# Shaping a nanobody against the baseplate protein GpJ

How do you grip a patch of strands and loops where leucine and proline side chains lie among backbone groups and charged residues? The nonpolar parts need close packing, while polar groups that give up water need new hydrogen bonds. This is the problem posed by our site on the baseplate assembly protein GpJ, from Pseudomonadota.

Target sequence: MVENALNSENVRPVADRLTVRSAEIIPYRVEATIFLYPGPEAEPVMAAAKASLQKYIASQTRLGRDIRRSAIFAALHVEGVQRVELASPLADVVLNKTQAASCTQWSVTNGGTDE

Starting nanobody: QVQLVESGGGLVQAGGSLRLSCAASGRTDNINAMGWYRQAPGKQRELVAAISSSGNTTYGDFVKGRFTISRGNAKNTVYLQMNSLSVEDTAVYYCAAEVILRARTGGEPPATELYWGQGTQVTVSS

Structure prediction before any mutation:
């Protein structure tokens, strides 16, 4: 009687390794500069933009969840932001069902004011 | 670990066309995306176009269908076809590549790094 010996060998260790490798992790980073309208205190606006970006990043940690530049722009464009310049990711990160994106670092820099 | 060499820049009359090329060398098997930024004097560097390893393209809003990014057969070269050029397109055009850096000592997550070329001047005369 072949009693699940093959299923034992399926591999809780191998499945963990295969799950990590079959759920291929695609790294990305966010490098952005935001420009603020004149007048408002910069710190609350910068904090709101960073918090909104972190929320977006967290929401996109599931398999098959694309990272879209347009969504990053939308997340950073909180009240008080005039415009956003996004250096990274250079292109959208489009994933299939076995891939997940992982943000390895992010920075949001105050570029100053602009009309 | 990746070097980028731009070519194809130069002087062109308004309404004309120009084709930029960028070739990557070195560890090119981990390139995730390639593209171009530009910077005119006194202005911020801005995205012109990018293409991912999966073929997804992104264009800056100012492009308005005039430029097309494509990849060469070996996928370590990208081209930017620029049509209907105007004086406002005058800038230094920089090639960029995003490269995936794999962990070398287990436990570290993978990371990315952005590489830049030295830039090529595009000048549009009226």

However believable, the structures and binding effects here are computed, not measured. Residues are numbered sequentially along each chain, not by an antibody scheme. Every replacement is in the nanobody, and each mutant is built on the running best and compared with it.

## 1. N56R + E98Y + I100W

In CDR2, Asn56 rests against the target's Val94. In CDR3, Ile100 meets target Pro27, while Glu98 lies against Pro89 and Leu90 and hydrogen-bonds to Ser88 and the Leu90 backbone.

The mutant is less likely to bind, by the model, and has no reliable pose. Three bulkier side chains may crowd the interface, and tyrosine probably cannot reproduce the carboxylate's bonds.

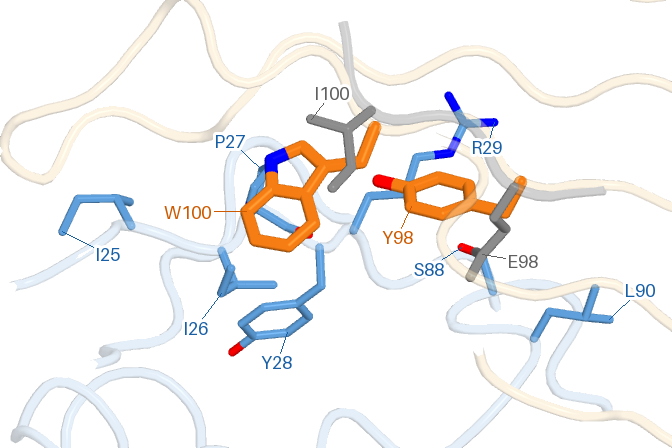
E98Y and I100W overlaid on the earlier pose, with old side chains gray, new ones orange and target residues, including Pro27, Ser88 and Leu90, blue. Dashes in these pictures mark polar contacts in a single prediction; the description keeps to bonds found in a majority of the models.

## 2. S52G + E98S

Ser52 in CDR2 grazes target Ala91 and Asp92, and Glu98 holds the target's Ser88 to Leu90 stretch.

The modelled interaction stays about the same, so the starting design remains the running best. The nanobody docks differently, with Ser98 hydrogen-bonded to target Arg69 and Gly52 brushing target Glu85 and Ala87. The tie therefore does not show that Glu98 is dispensable in the original pose.

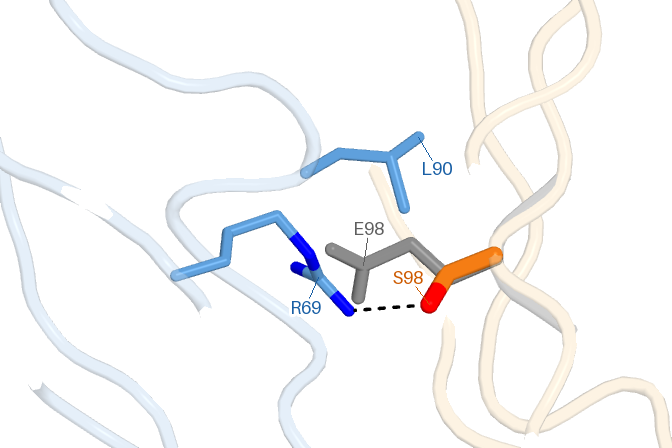
E98S near target Arg69 and Leu90, with the old nanobody overlaid on the new pose.

## 3. A111K + T112P

Both positions are in CDR3. Ala111 lightly touches target Pro27 and Thr104, and Thr112 leans on that same proline.

Here the modelled interaction gets weaker, and no dependable placement emerges. Proline restricts the backbone and lysine adds bulk and charge, so either might disturb the loop in this design.

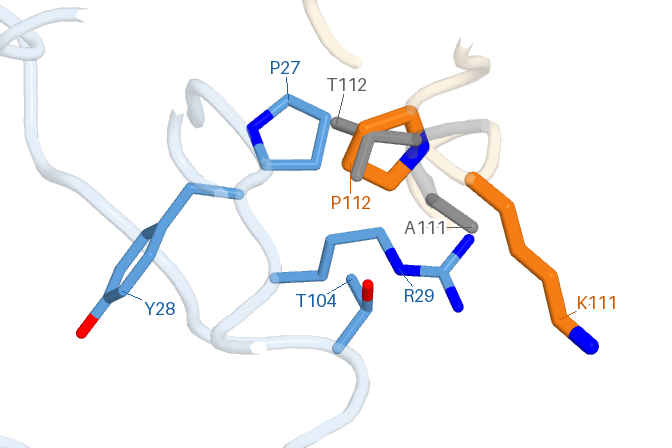
A111K and T112P beside target Pro27, Tyr28, Arg29 and Thr104.

## 4. S52K

This replacement puts a long, positive side chain where CDR2's Ser52 skims target Ala91 and Asp92.

By the model, binding becomes less likely, with the pose uncertain. A nearby aspartate does not guarantee a salt bridge, and lysine may simply lack room.

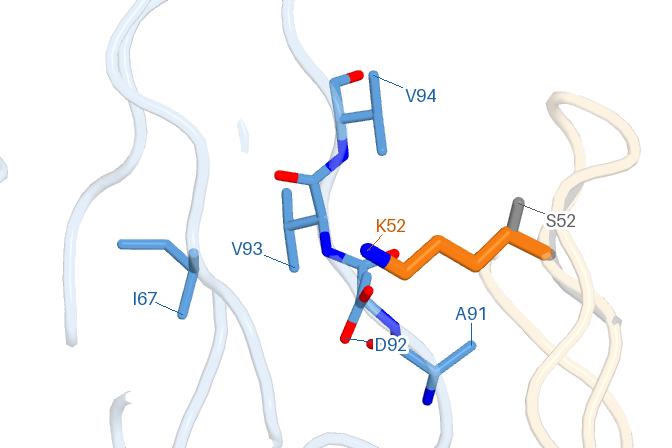
S52K overlaid on the earlier pose, near target Ala91, Asp92 and Val94.

## 5. T58N

Thr58 in CDR2 makes only glancing contact with target Arg69, Ala91 and Asp92.

The modelled interaction gets stronger, and this mutant becomes the running best. Asn58 sits against target Arg69 and Ala91 and hydrogen-bonds to both the backbone and side chain of Asp92. The nanobody's Ala50 also gains contact with target Ala91. Asparagine's amide reaches farther than threonine's hydroxyl and can both donate and accept hydrogen bonds, which likely explains the gain.

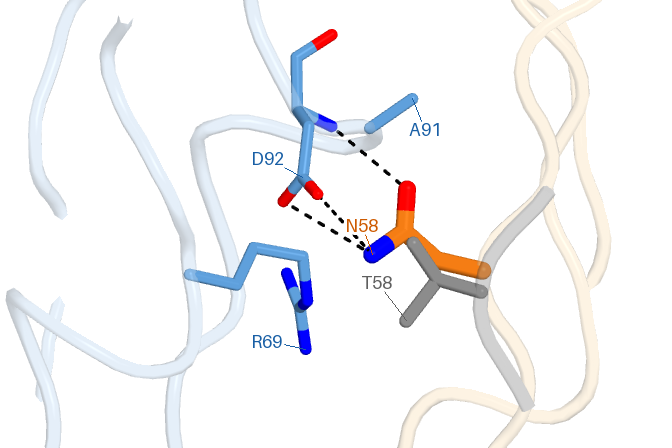
T58N with target Arg69, Ala91 and Asp92.

## 6. G35R + N56G + N58D

Gly35 in CDR1 just reaches target Leu90. Asn56 contacts target Val94, and Asn58 bonds to target Asp92.

This mutant is far less likely to bind, by the model, and finds no convincing pose. Aspartate would lose the amide's hydrogen-bond donor and face another negative charge, while arginine could crowd target Leu90. The individual effects cannot be separated.

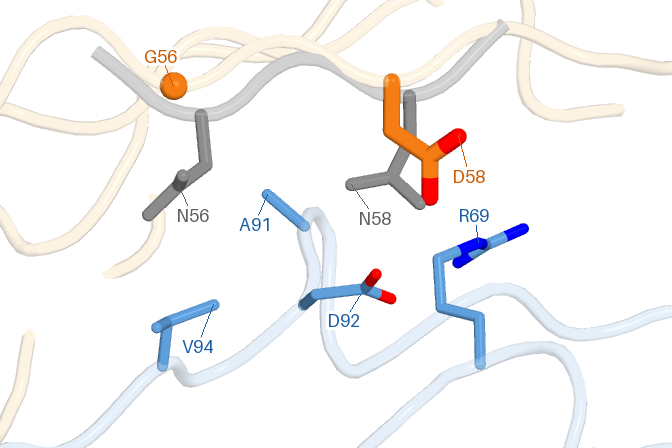
N58D and N56G overlaid on the earlier pose, near target Arg69, Asp92 and Val94.

## 7. A33G + N58P + T112D

All three CDRs change. Ala33 presses against target Leu90, Asn58 holds target Asp92, and Thr112 meets target Pro27.

The modelled interaction gets much weaker, leaving no trustworthy contacts to inspect. Plausibly, glycine removes a useful methyl group, proline forfeits the amide's bonds, and aspartate puts charge against a nonpolar ring.

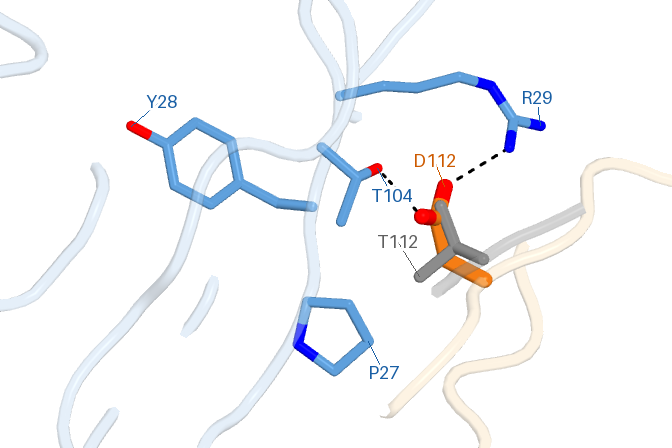
T112D beside target Pro27, Tyr28, Arg29 and Thr104.

## 8. G35V + E98L + P110R

Gly35 lies at the fringe of target Leu90, and Glu98 bonds to that residue's backbone and to Ser88. Pro110 in CDR3 rests on target Pro27.

Binding is far less likely, by the model, and the docking is unresolved. Although the target's leucine is greasy, surrounding it with more hydrocarbon need not help: Leu98 has no side-chain hydrogen bonds to offer, and Val35 may not fit. Losing Pro110 could also loosen the loop.

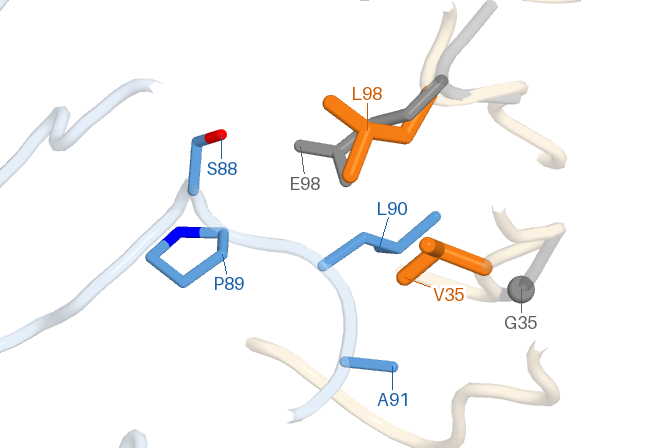
E98L and G35V overlaid on the earlier pose, near target Ser88, Pro89 and Leu90.

## 9. N56S + N58S + I100L

These replacements keep each residue's chemical class. Asn56 touches target Val94, Asn58 bonds to target Asp92, and Ile100 lies against target Pro27.

The result is a much weaker modelled interaction, without a reliable pose. Serine may be too short to make Asn58's bonds, though the other two replacements could contribute.

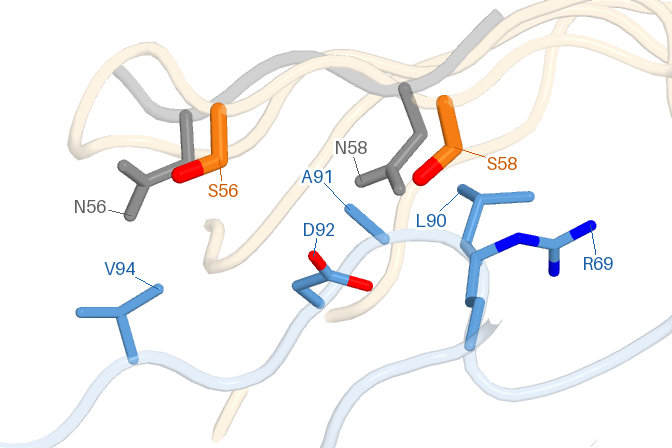
N58S and N56S with target Arg69, Ala91, Asp92 and Val94.

## 10. N30G + N56T + T112F

Asn30 in CDR1 has no consistent target contact. Asn56 meets target Val94, and Thr112 meets target Pro27.

By the model, this mutant is far more likely to bind, and all three replacements enter the running best. In a shifted pose, Phe112 spreads across target Pro27, Tyr28, Arg29 and Pro89, and its backbone hydrogen-bonds to Arg29. Neither Gly30 nor Thr56 makes lasting contact.

Elsewhere, Arg102 forms a salt bridge with target Glu24, and Ile100 reaches target Ile26. Asn58 gains a bond to the target's Leu90 backbone, although it and Ala50 stop packing against target Ala91, and framework Gln44 leaves target Phe35. The broad aromatic ring is a likely contributor, but it is not tested alone.

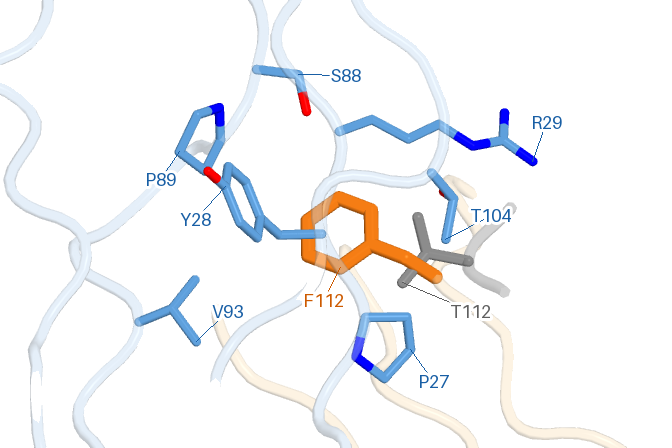
T112F with target Pro27, Tyr28, Arg29 and Pro89.

## 11. A33K + S52T + L101F

Ala33 sits against target Leu90. Ser52 only brushes target Ala91, as CDR3's Leu101 does target Pro27.

The modelled interaction gets far weaker, and the nanobody cannot be placed with confidence. All three side chains grow, and a charged lysine beside the target's leucine seems the likeliest misfit.

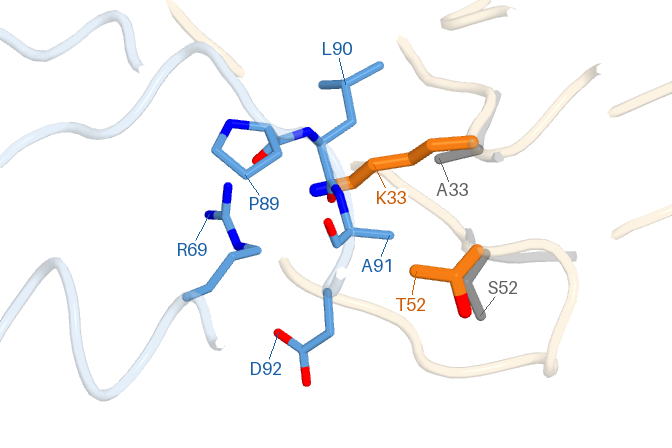
A33K and S52T overlaid on the earlier pose, near target Leu90, Ala91 and Asp92.

## 12. T28I + A111K + F112P

Thr28 in CDR1 has no regular partner, and Ala111 grazes target Pro27. Phe112 covers target Pro27, Tyr28, Arg29 and Pro89.

Binding becomes more likely, by the model, making this the running best. The pose shifts again. Pro112 lies against target Pro27, Tyr28, Arg29 and Thr104, keeping the backbone bond to Arg29. Lys111 skims target Thr104 and Gln105, while Ile28 stays unengaged. The nanobody's Asn32 now bonds to the target's Pro27 backbone, and Gln44 to target Arg83. Ile100 loses its packing, and Asn58 its bond to target Leu90.

Lys111 and Pro112 are the pair that fared poorly in mutant 3. The replacements acquired since, or Ile28, may let the loop sit differently, so the pair's value appears to depend on context.

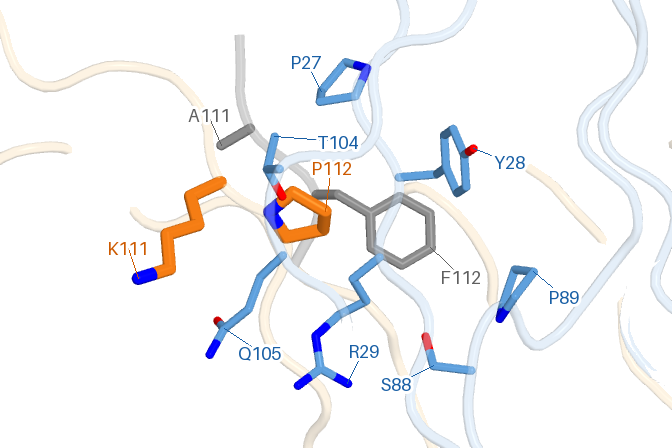
F112P and A111K with target Pro27, Tyr28, Arg29, Thr104 and Gln105.

## 13. N32L + S54G + N58T

Asn32 in CDR1 bonds to the target's Pro27 backbone. In CDR2, Ser54 grazes target Val94, and Asn58 grips target Asp92.

The modelled interaction gets weaker. Leu32 trades the bond for packing against target Pro27, Gly54 loses contact, and Thr58 makes only faint contacts. The missing Asp92 bonds are a probable cause, in keeping with mutant 5.

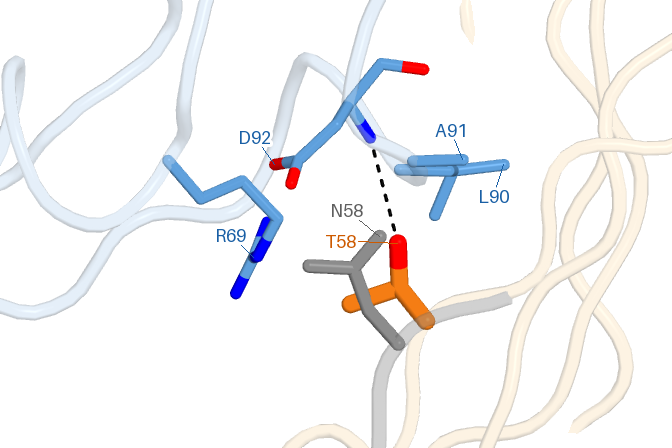
N58T beside target Arg69, Leu90, Ala91 and Asp92.

## 14. N32V + M34S

Both replacements fall in CDR1, where Asn32 bonds to the target's Pro27 backbone and Met34 scarcely reaches target Leu90.

The mutant is more likely to bind, by the model, and takes over as the running best. Val32 and Ser34 only brush those same partners. Lys111 gains a hydrogen bond to target Gln105, while Pro112 loses its packing against target Arg29. The contacts at the replaced positions do not explain the gain.

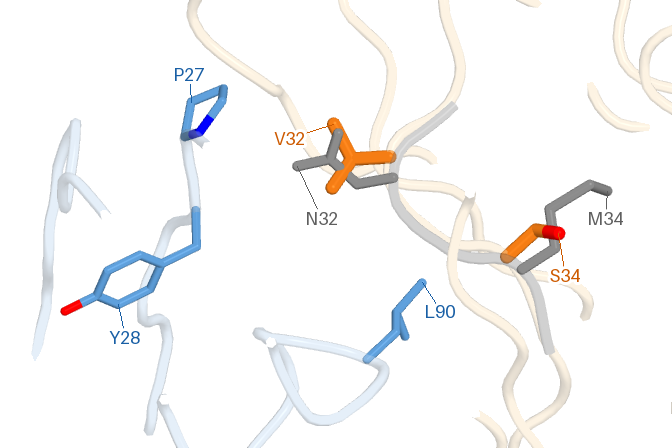
N32V and M34S with target Pro27, Tyr28 and Leu90.

## 15. V32L + A33S + N58T

Val32 lightly touches target Pro27, Ala33 rests on target Leu90, and Asn58 bonds to target Asp92.

This time the modelled interaction gets much weaker. Leu32 settles against target Pro27 and Pro112 regains its packing on target Arg29, but Ser33 and Thr58 make only marginal contacts, and Lys111 loses its bond to target Gln105. Loosening the hold on the target's Leu90 and Asp92 together may account for the large drop.

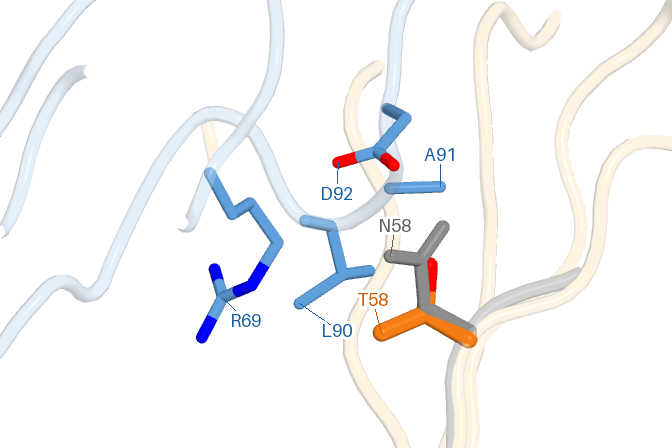
N58T near target Arg69, Leu90, Ala91 and Asp92.

## What this target wants

Mutant 14 is the overall best and, by the model, is far more likely to bind than the starting nanobody. It carries T28I + N30G + N32V + M34S + N56T + T58N + A111K + T112P, and its interface is confidently predicted.

Final sequence: QVQLVESGGGLVQAGGSLRLSCAASGRIDGIVASGWYRQAPGKQRELVAAISSSGTTNYGDFVKGRFTISRGNAKNTVYLQMNSLSVEDTAVYYCAAEVILRARTGGEPPKPELYWGQGTQVTVSS

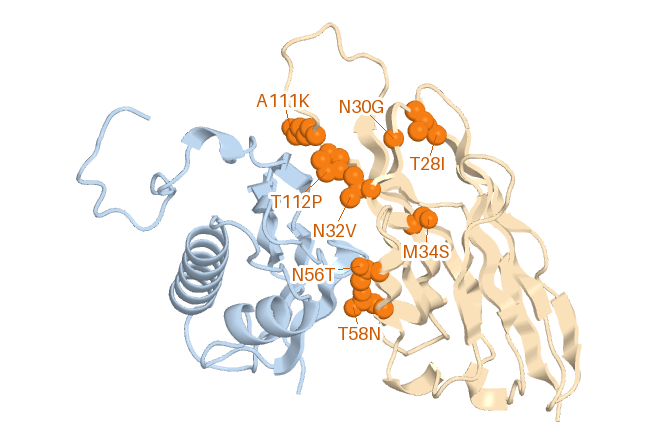
The final complex, with the target pale blue, the nanobody pale orange and side chains that differ from the start as orange spheres.

The predictions favor a snug, mostly nonpolar cradle for target Leu90, made of the nanobody's Ala33, Tyr37, Ala50, Ala96 and Leu114. Around it they favor polar groups with suitable reach: Tyr37 for the backbone of target Leu86 and Ala87, Glu98 for target Ser88 and the Leu90 backbone, and Asn58 for target Asp92. That amide is the only gain isolated by a single replacement.

At target Pro27 and Tyr28, the favored designs present rings, with proline at nanobody position 110 and phenylalanine or, in a suitable background, proline at 112. At the edges, Gln44 bonds to target Arg83, Lys111 bonds to target Gln105, and Thr56 now lies against target Asp92 and Val94.

The predictions disfavor lysine at nanobody position 52. More tentatively, because these replacements come in combinations, they argue against bulk or charge at 33 and 35, large hydrophobic side chains at 98, and giving up the asparagine at 58.